The target is a DUF4268 domain-containing protein from Bacteroidota, possibly one domain of a longer chain; DUF marks a domain of unknown function. No experiment informs what follows: every structure and every binding effect is a computational prediction.

Target sequence: MNDERKNAEKRLWQSIARVAQDSGKEAGWEYLGYACSQKKIHDLVLKFHQDPRHPGFYGLRIPIGEVGGMKVSMILENQKELVIGIQMEDPEDNTVESGAFDLYRDFCNRLSESGRDWQLDSPGWLAWKTPEVRLNFRAVNNRAFQDIIQGRDNSEALYLITEEVTDLVEEVSELIVNQKVVEYGAVTN

Starting binder, a 65-residue minibinder: MSRREELRERFERVLERMAERGDPTDEDYRELNEIFDEVFDIDPRFYMSLRRRLINVLRRIGRRR

Predicted complex (target, then binder):
């Protein structure tokens, strides 16, 4: 029973890591906001499913690109529901705070125009959302979770979540490219 | 007292106990998970604020150990 739940979550992380790889991004594992080893993530996933009292706050960071001296990354994180978030970091790897720069506001504005349900400018996040197919690893009766357990590699929920992550990586990459044009124009003028 | 204020007070009491003890207990984590579960549905911005605060406290406790 715990093996089924653990393995379903491992399938998710394996699929997300493949999205990053296929997009040419060098993703890294993260726990409590800091880089960690794959071995550590394996142990955290195991403990999470063995003991419902253990907090999560682990996942994968996908560096998308850089613009205006800032790093833009997508983070997928498990604590309750799977969260997809965007963070902007300065050259010293500090998370950029709300309202700090025109660049930050430009990104928020562009994301607001996407038609997606981004929660913009939240503490610690430039933006975040849950997947369209909401996934809750703490609720065994969650439909997406059960679908991943039962479908394994053929899960519709896993496919739809993976497809959304792929689309979001591409969309944020495009925003970075478009913003480089804006930043270049400001410098040359 | 609003539900948000009640949840914040519960959260801060758990963090205070964790910090004084220098080690989170199973009961601390259970209460935190209940708080995060409810807050996520009520006020997602508040959830993210609490997340950031918890991460900072846990990291500080971990460094002392």
């Amino acid at each position: 029973m715990n093996d089924e739940r653990k393995n379903a979550e491992k399938r998710l992380w394996q699929s997300i890591a493949r999205v990053a790889q296929d997009s040419g991004k060098e993703a890294g594992w993260e726990y409590l906001g800091y880089a960690c080893s794959q071995k550590k993530i394996h142990d955290l996933v195991l403990k999470f499913h063995q003991d419902p009292r253990h907090p999560g706050f682990y996942g994968l960071r996908i560096p998308i690109g850089e613009v205006g001296g800032m790093k833009v990354s997508m983070i997928l994180e498990n604590q309750k529901e799977l969260v997809i978030g965007i963070q902007m970091e300065d050259p010293e790897d500090n998370t950029v705070e709300s309202g700090a720069f025109d660049l930050y506001r430009d990104f928020c504005n562009r994301l607001s125009e996407s038609g997606r349900d981004w929660q913009l400018d939240s503490p610690g996040w430039l933006a975040w959302k849950t997947p369209e197919v909401r996934l809750n690893f703490r609720a065994v009766n969650n439909r997406a979770f059960q679908d991943i357990i039962q479908g394994r590699d053929n899960s519709e929920a896993l496919y739809l979540i993976t497809e959304e992550v792929t689309d979001l990586v591409e969309e944020v990459s495009e925003l970075i490219v478009n913003q480089k044009v804006v930043e270049y124009g400001a410098v040359t003028n | 007292m609003s539900r948000r204020e009640e949840l914040r007070e519960r959260f801060e009491r758990v963090l205070e106990r964790m910090a004084e003890r220098g080690d989170p207990t199973d009961e601390d984590y259970r209460e935190l998970n209940e708080i995060f579960d409810e807050v996520f549905d009520i006020d997602p911005r508040f959830y993210m604020s609490l997340r950031r605060r918890l991460i900072n406290v846990l990291r500080r406790i971990g460094r002392r150990r």

The target's site mixes greasy and charged surface. Aromatic F57, W125 and W128 lie among L32, P55 and P123, with charged D51, R53, E77, K80, E81 and E97 around them. The binder meets it mainly with helices 2 and 3. In helix 2, F36 sits on target F57 and F40 on target V83 and W128; in helix 3, M48 covers target W125 and W128, while R51 lies against F57 and W125 and forms a salt bridge with E77. This binder is the first template, and each mutant is compared with the template of the moment.

What happens with the triple swap Y29→F/F40→N/S49→D? In the template, Y29 rests on target R53 and P55, F40 on target E81, V83, W128 and T130, and S49 on target P123.

Result: Predicted affinity is much lower, and the template stays. F29 now touches target L32 and P55, D49 stays by P123, and N40 has no steady partner. Losing the greasy contacts of F40 may contribute, but the three swaps are not separated.

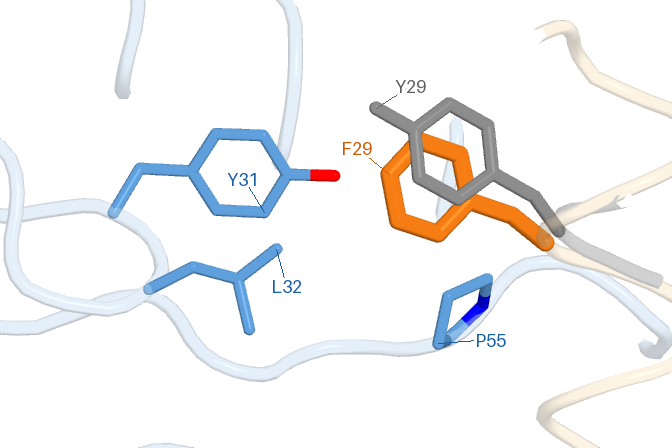
Y29→F with target Y31, L32 and P55; the old side chain is gray, the new one orange and the target's residues blue. Dashes in these pictures mark polar contacts in a single prediction; the text follows the consensus of the predictions, so the two can differ.

What does F40→Y do alone, adding a hydroxyl to the ring that rests on target E81, V83, W128 and T130?

Result: The swap is strongly disfavored by the calculation, so the template is kept. Y40 makes only slight contact with target E81 and T130, having left V83 and W128. A likely reason is that the more polar ring suits this greasy patch less well.

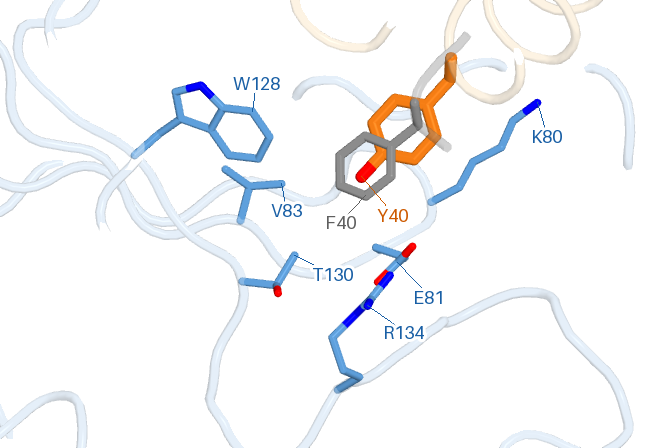
F40→Y, with target K80, E81, V83, W128, T130 and R134.

Binder P44, in helix 3, rests on target W128. How does P44→I fare?

Result: This mutant is less likely to bind, by the model, and the template is unchanged. I44 still rests on W128, so the direct contact does not explain the drop. Elsewhere, binder N33 loses its hydrogen bond to target Q79 and D37 leaves K80, which may matter more.

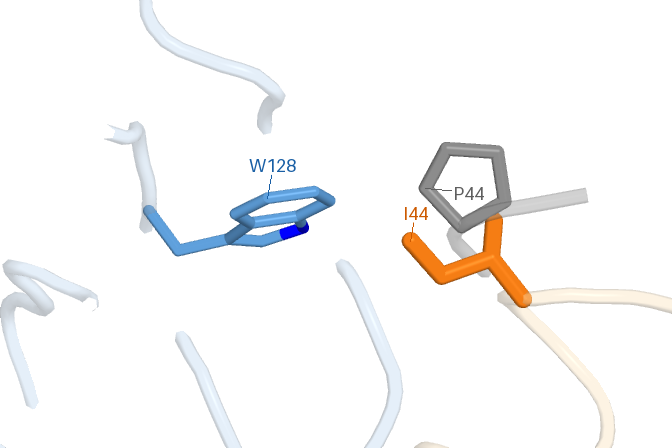
P44→I beside target W128.

M48 covers target S122, W125 and W128. What follows from M48→S?

Result: The swap is predicted to impair binding, and the template stands. S48 touches only target P123, and binder F40 also loses W128. The small, polar serine probably cannot replace methionine's greasy contact with the two tryptophans.

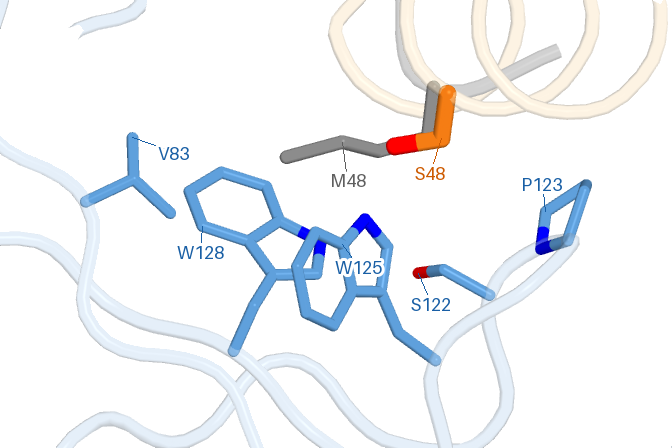
M48→S, with target V83, S122, P123, W125 and W128.

Now F40→Y is paired with I55→F. F40 has the contacts given above, and I55 sits on target L32. What does the pair do?

Result: By the model, binding is much less likely, and the template remains. F55 reaches target L32, G33 and F57, but the whole binder shifts and Y40 keeps only a faint contact with W128. The larger ring at 55 may help cause the shift, though the pair cannot show this.

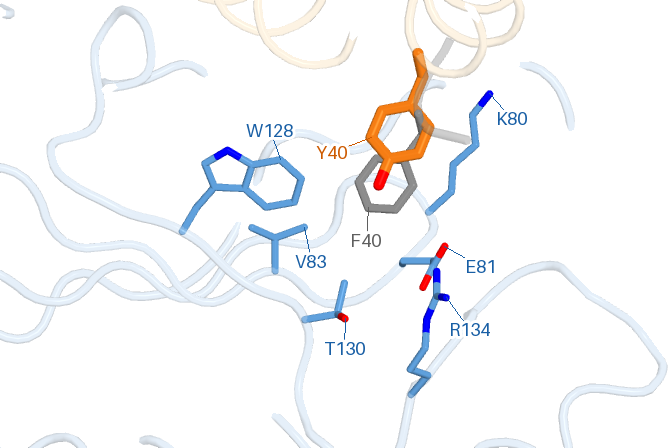
F40→Y from the paired mutant, with target K80, E81, V83, W128, T130 and R134.

And F40→Y/P44→I, which alters two neighbors of target W128 together?

Result: Predicted affinity is lower, and the template is not replaced. I44 stays on W128, while Y40 only grazes target E81 and R134. Reduced greasy contact at position 40 is a plausible part of the cause.

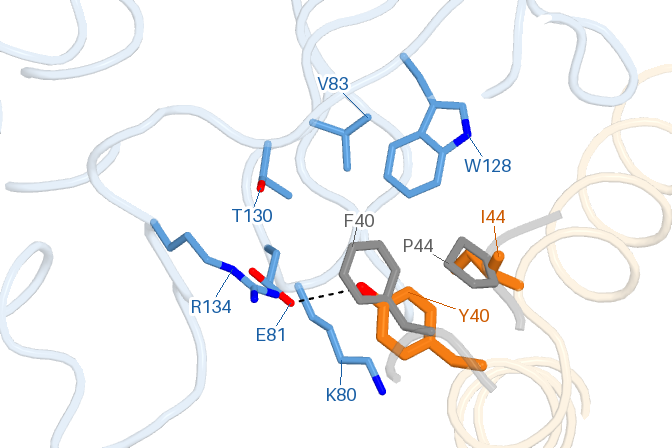
F40→Y/P44→I, with target K80, E81, V83, W128, T130 and R134.

M18 is in helix 1 and has no steady contact with the target. Can M18→I matter?

Result: It is favored by the calculation, and the M18→I mutant becomes the template. I18 touches nothing on the target either. Elsewhere, binder N33 gains a hydrogen bond to target R138 and R64 settles on Y34. The contacts do not show how a residue so far from the interface brings this about.

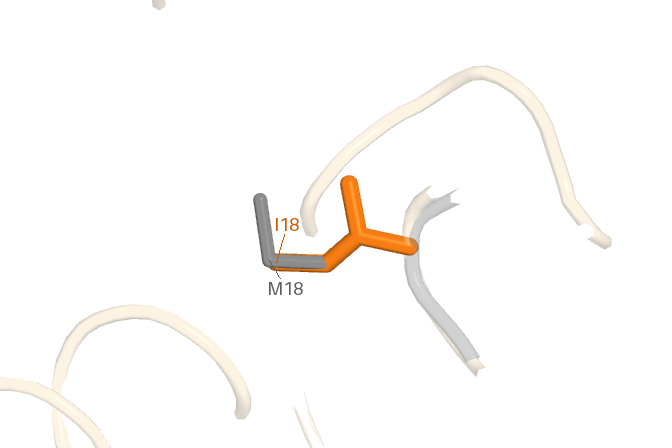
M18→I, with no target residue close enough to be drawn.

I55 still rests on target L32. What does I55→L, a swap between two greasy side chains of equal size, do?

Result: The mutant is predicted to bind less well, so the template keeps I55. L55 sits on the same L32, but the backbone of binder D37 loses its hydrogen bond to target K80. The changed branching may fit less well, though the contacts give only weak support.

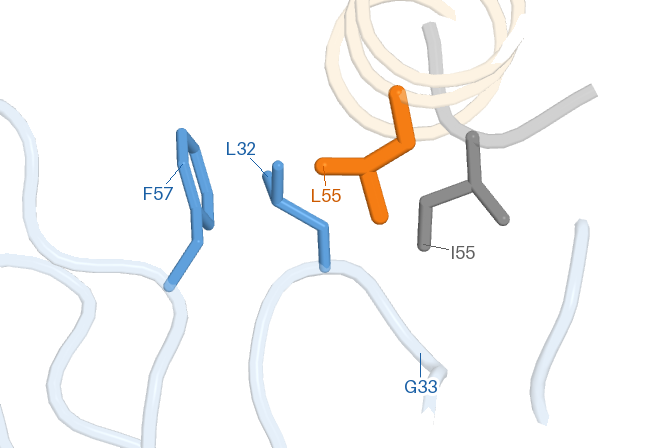
I55→L, with target L32, G33 and F57.

What of E27→R/E34→D/Y47→K? In the template, E27 and E34 both form salt bridges with target R53, and Y47 rests on target Q79.

Result: Predicted affinity falls sharply, and the template stays. R27 has no steady contact, D34 keeps its salt bridge, and K47 hydrogen-bonds to Q79. Placing positive R27 near positive R53 is a likely fault, as is losing the ring at 47, but the trio does not divide the blame.

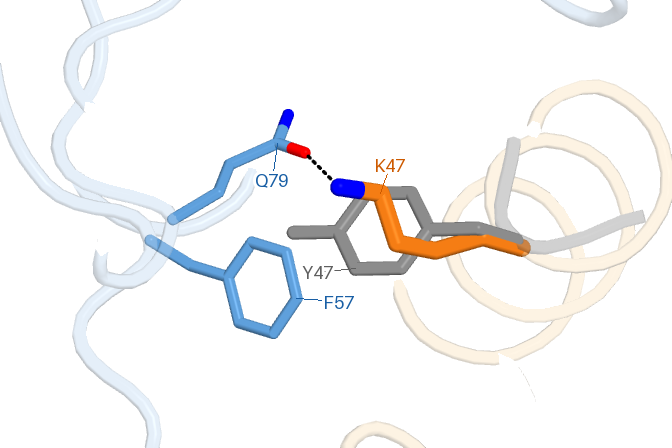
Y47→K, with target F57 and Q79.

F36 sits on target F57. D37 pairs with target K80 through a salt bridge and also through a backbone hydrogen bond. How does F36→L/D37→E fare?

Result: Binding is less likely, by the model, and the template holds. L36 remains on F57; E37 still touches K80, but its salt bridge is now with target R138. Binder N33 loses its hydrogen bonds to target Q79 and R138, and D41 its salt bridge with K80. These polar losses may outweigh what is kept.

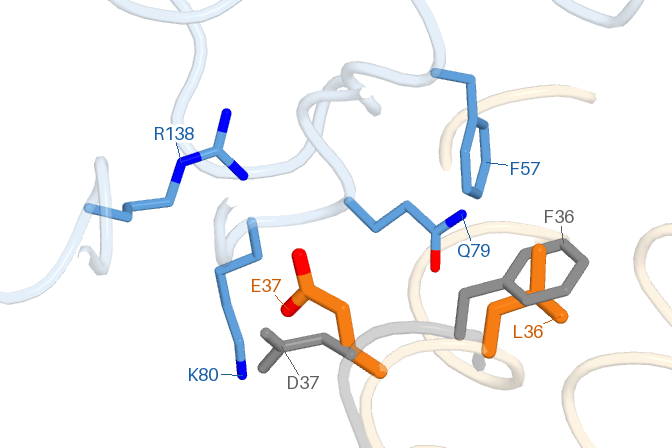
F36→L/D37→E, with target F57, Q79, K80 and R138.

N33 hydrogen-bonds to target Q79, R138 and the backbone of R53, and also touches P55. R65, in the end loop, lies loosely near target Y31 and K40. What does N33→L/R65→L do?

Result: The pair is disfavored by the calculation, and the template is retained. L33 still rests on R53 and P55 but makes no hydrogen bonds, while the backbone of L65 gains one to Y31. Leucine's lack of a polar group at 33 is the likelier cause, though the pair leaves this unproven.

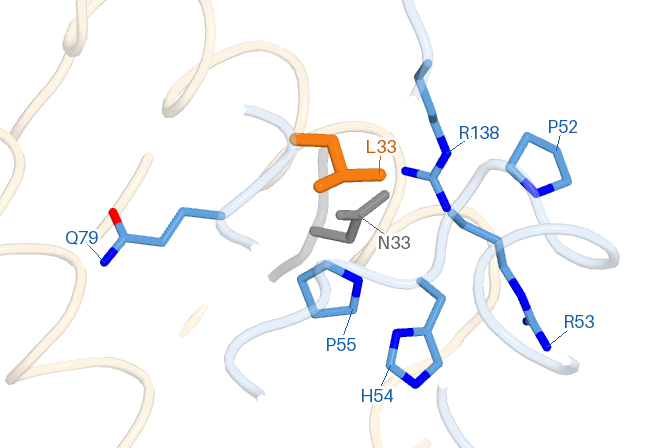
N33→L, with target P52, R53, H54, P55, Q79 and R138.

In the current template, F40 touches target K80 and E81, Y47 rests on Q79, and R59 lies on Y34 and hydrogen-bonds to it. What does F40→Y/Y47→F/R59→K do?

Result: The mutant is predicted to improve binding and becomes the template. Y40 keeps K80 and E81 and adds a hydrogen bond to E81; F47 reaches target F57 as well as Q79; K59 has no steady contact. The new polar contact at 40 and greasy contact at 47 may both help, but neither is isolated.

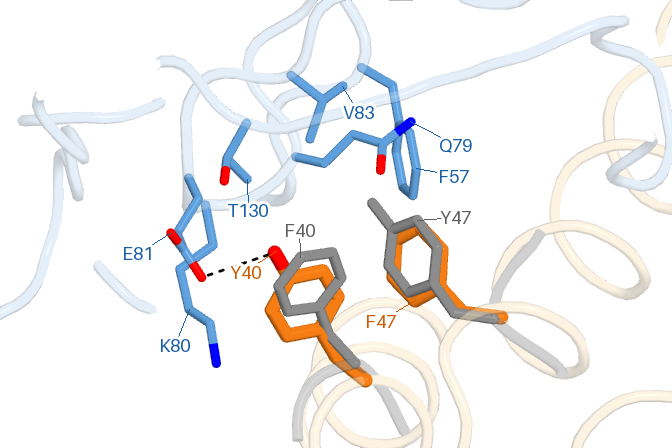
F40→Y/Y47→F, with target F57, Q79, K80, E81, V83 and T130.

R30 forms a salt bridge with target D51 but also sits near positive R53, and M48 now touches target P123 and W125. What results from R30→H/M48→Q?

Result: Binding is more likely, by the model, and this mutant becomes the template. H30 hydrogen-bonds to D51 and still touches R53; Q48 hydrogen-bonds to target Q79 and W125 and rests on W125 and W128. Less like-charge strain at 30 and better polar pairing at 48 are plausible reasons, not separated here.

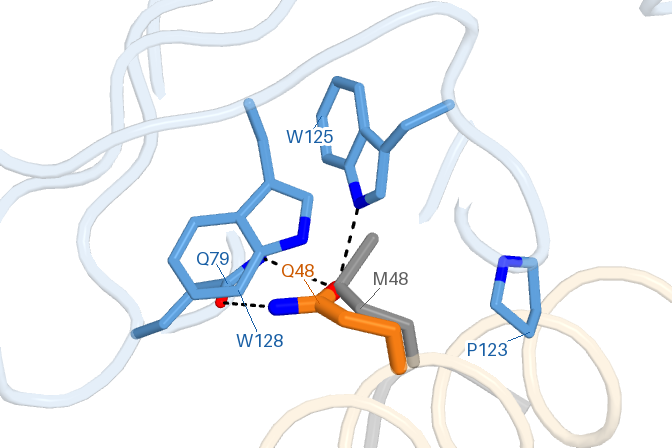
M48→Q, with target Q79, P123, W125 and W128.

F47 rests on target F57 and Q79, Q48 has the contacts just described, and R63 touches Y31 and Y34 and hydrogen-bonds to the backbone of Y31. What does F47→K/Q48→K/R63→P do?

Result: Predicted affinity is much lower, and the template stays. The model finds no placement it trusts, so new contacts cannot be read. Two added positive charges in place of a ring and a neutral side chain probably suit this aromatic patch poorly, but the proline swap came with them.

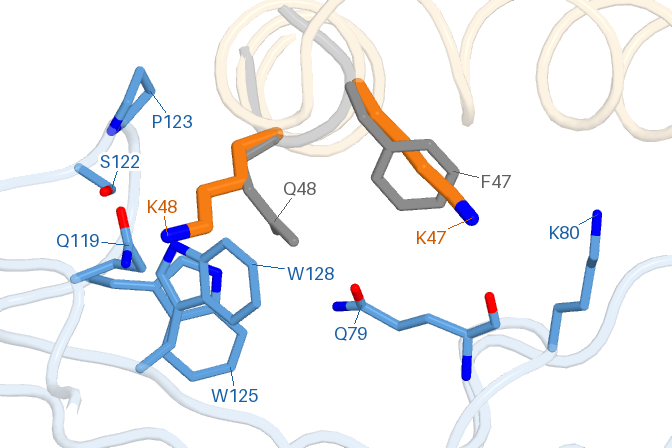
F47→K/Q48→K, with target Q79, K80, Q119, S122, P123, W125 and W128.

R51 lies against target F57 and W125 and forms a salt bridge with E77. Can R51→I serve instead?

Result: The swap is strongly disfavored by the calculation, and the template keeps R51. I51 touches F57 and Q79, but an uncharged side chain cannot pair with E77, which is the likely reason. Binder R63 also loses its contacts with Y31.

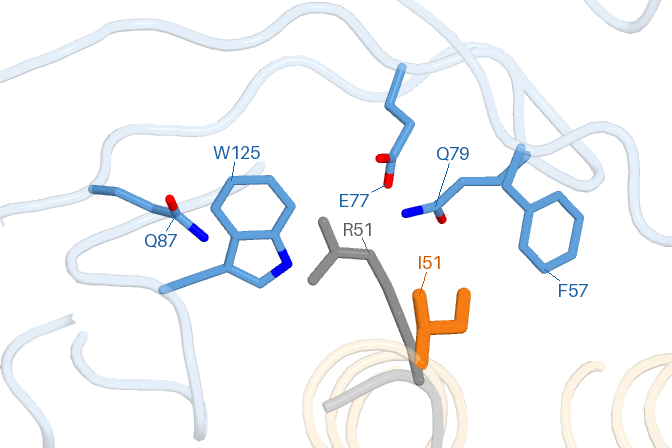
R51→I, with target F57, E77, Q79, Q87 and W125.

R45 hydrogen-bonds to the backbone of target D121 and rests on P123. What if R45→G removes the side chain?

Result: Predicted affinity is essentially unchanged, and the template is not replaced. G45 keeps only a trace of contact with P123, which suggests that R45's visible contacts add little to the prediction.

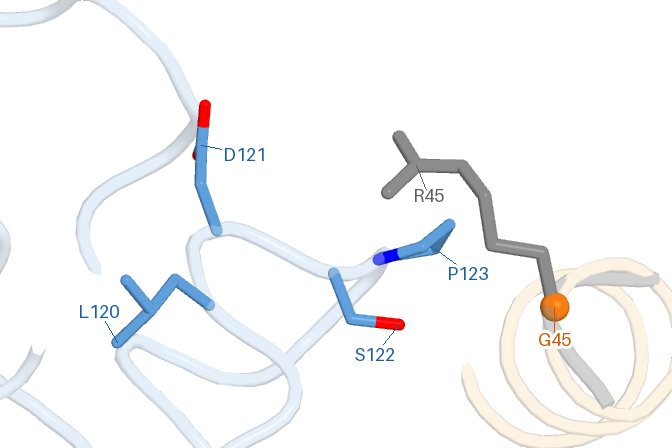
R45→G, with target L120, D121, S122 and P123.

F36 rests on target F57, Q48 keeps its contacts with Q79, W125 and W128, and R64 is loosely near K40. How does F36→Y/Q48→W/R64→Y do?

Result: The trio is predicted to impair binding, and the template stays. Y36 remains on F57, W48 spreads over target Q79, V83, P123, W125 and W128, and Y64 touches Y31, L32 and Y34. More contact does not mean a better prediction here. Q48's hydrogen bonds to Q79 and W125 are gone, and binder R63 loses Y31, but no single cause is isolated.

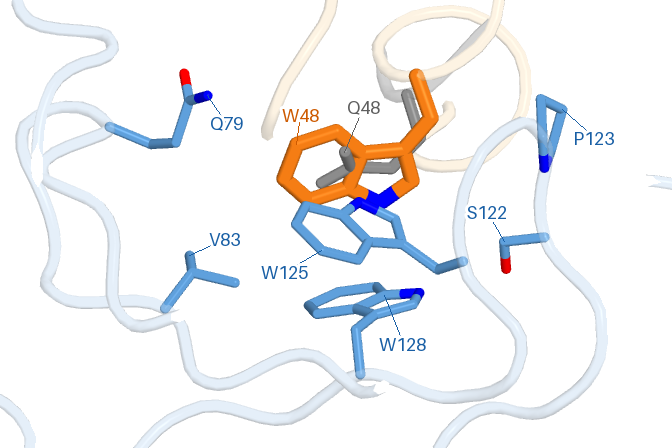
Q48→W, with target Q79, V83, S122, P123, W125 and W128.

The overall best is the R30→H/M48→Q mutant, which also carries M18→I, F40→Y, Y47→F and R59→K. Its predicted affinity is much higher than the starting binder's.

Best binder sequence: MSRREELRERFERVLERIAERGDPTDEDYHELNEIFDEVYDIDPRFFQSLRRRLINVLKRIGRRR

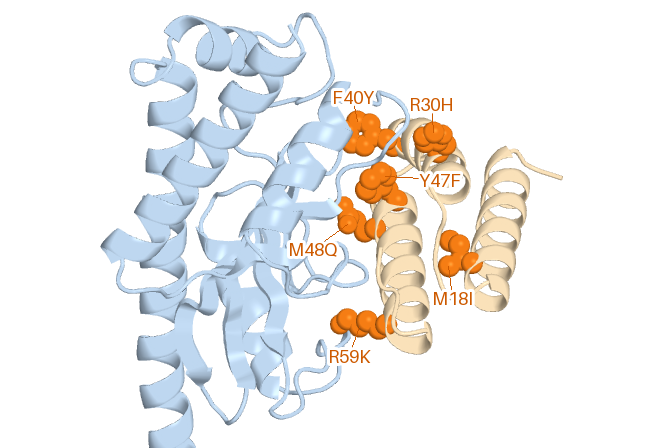
The whole final complex, target pale blue and binder pale orange, with the side chains that differ from the start as orange spheres.

What does this target want from a binder? The predictions favor a helix 3 that sets greasy and polar side chains together against target F57, W125 and W128. The clearest need is arginine at 51, which touches F57 and W125 and pairs with E77; isoleucine alone costs a great deal in the prediction. Proline at 44 and isoleucine at 55 are also favored over the single swaps tried there. At 48, serine alone is worse, glutamine arrives in an improving pair, and lysine and tryptophan appear only in groups that fail. At 47 an aromatic ring is favored, since lysine appears only in failing groups.

In helix 2, the predictions favor phenylalanine at 36, asparagine at 33 and acidic residues at 34 and 37 facing target R53 and K80, though these positions were tested only in combination. Position 40 wants an aromatic ring, but tyrosine depends on its surroundings: it fails alone in the starting binder and succeeds later beside other swaps. Position 45 tolerates change. What to avoid, by these predictions, is losing the charge at 51, placing lysines against the aromatic patch, or assuming that a larger side chain with more contacts raises predicted affinity.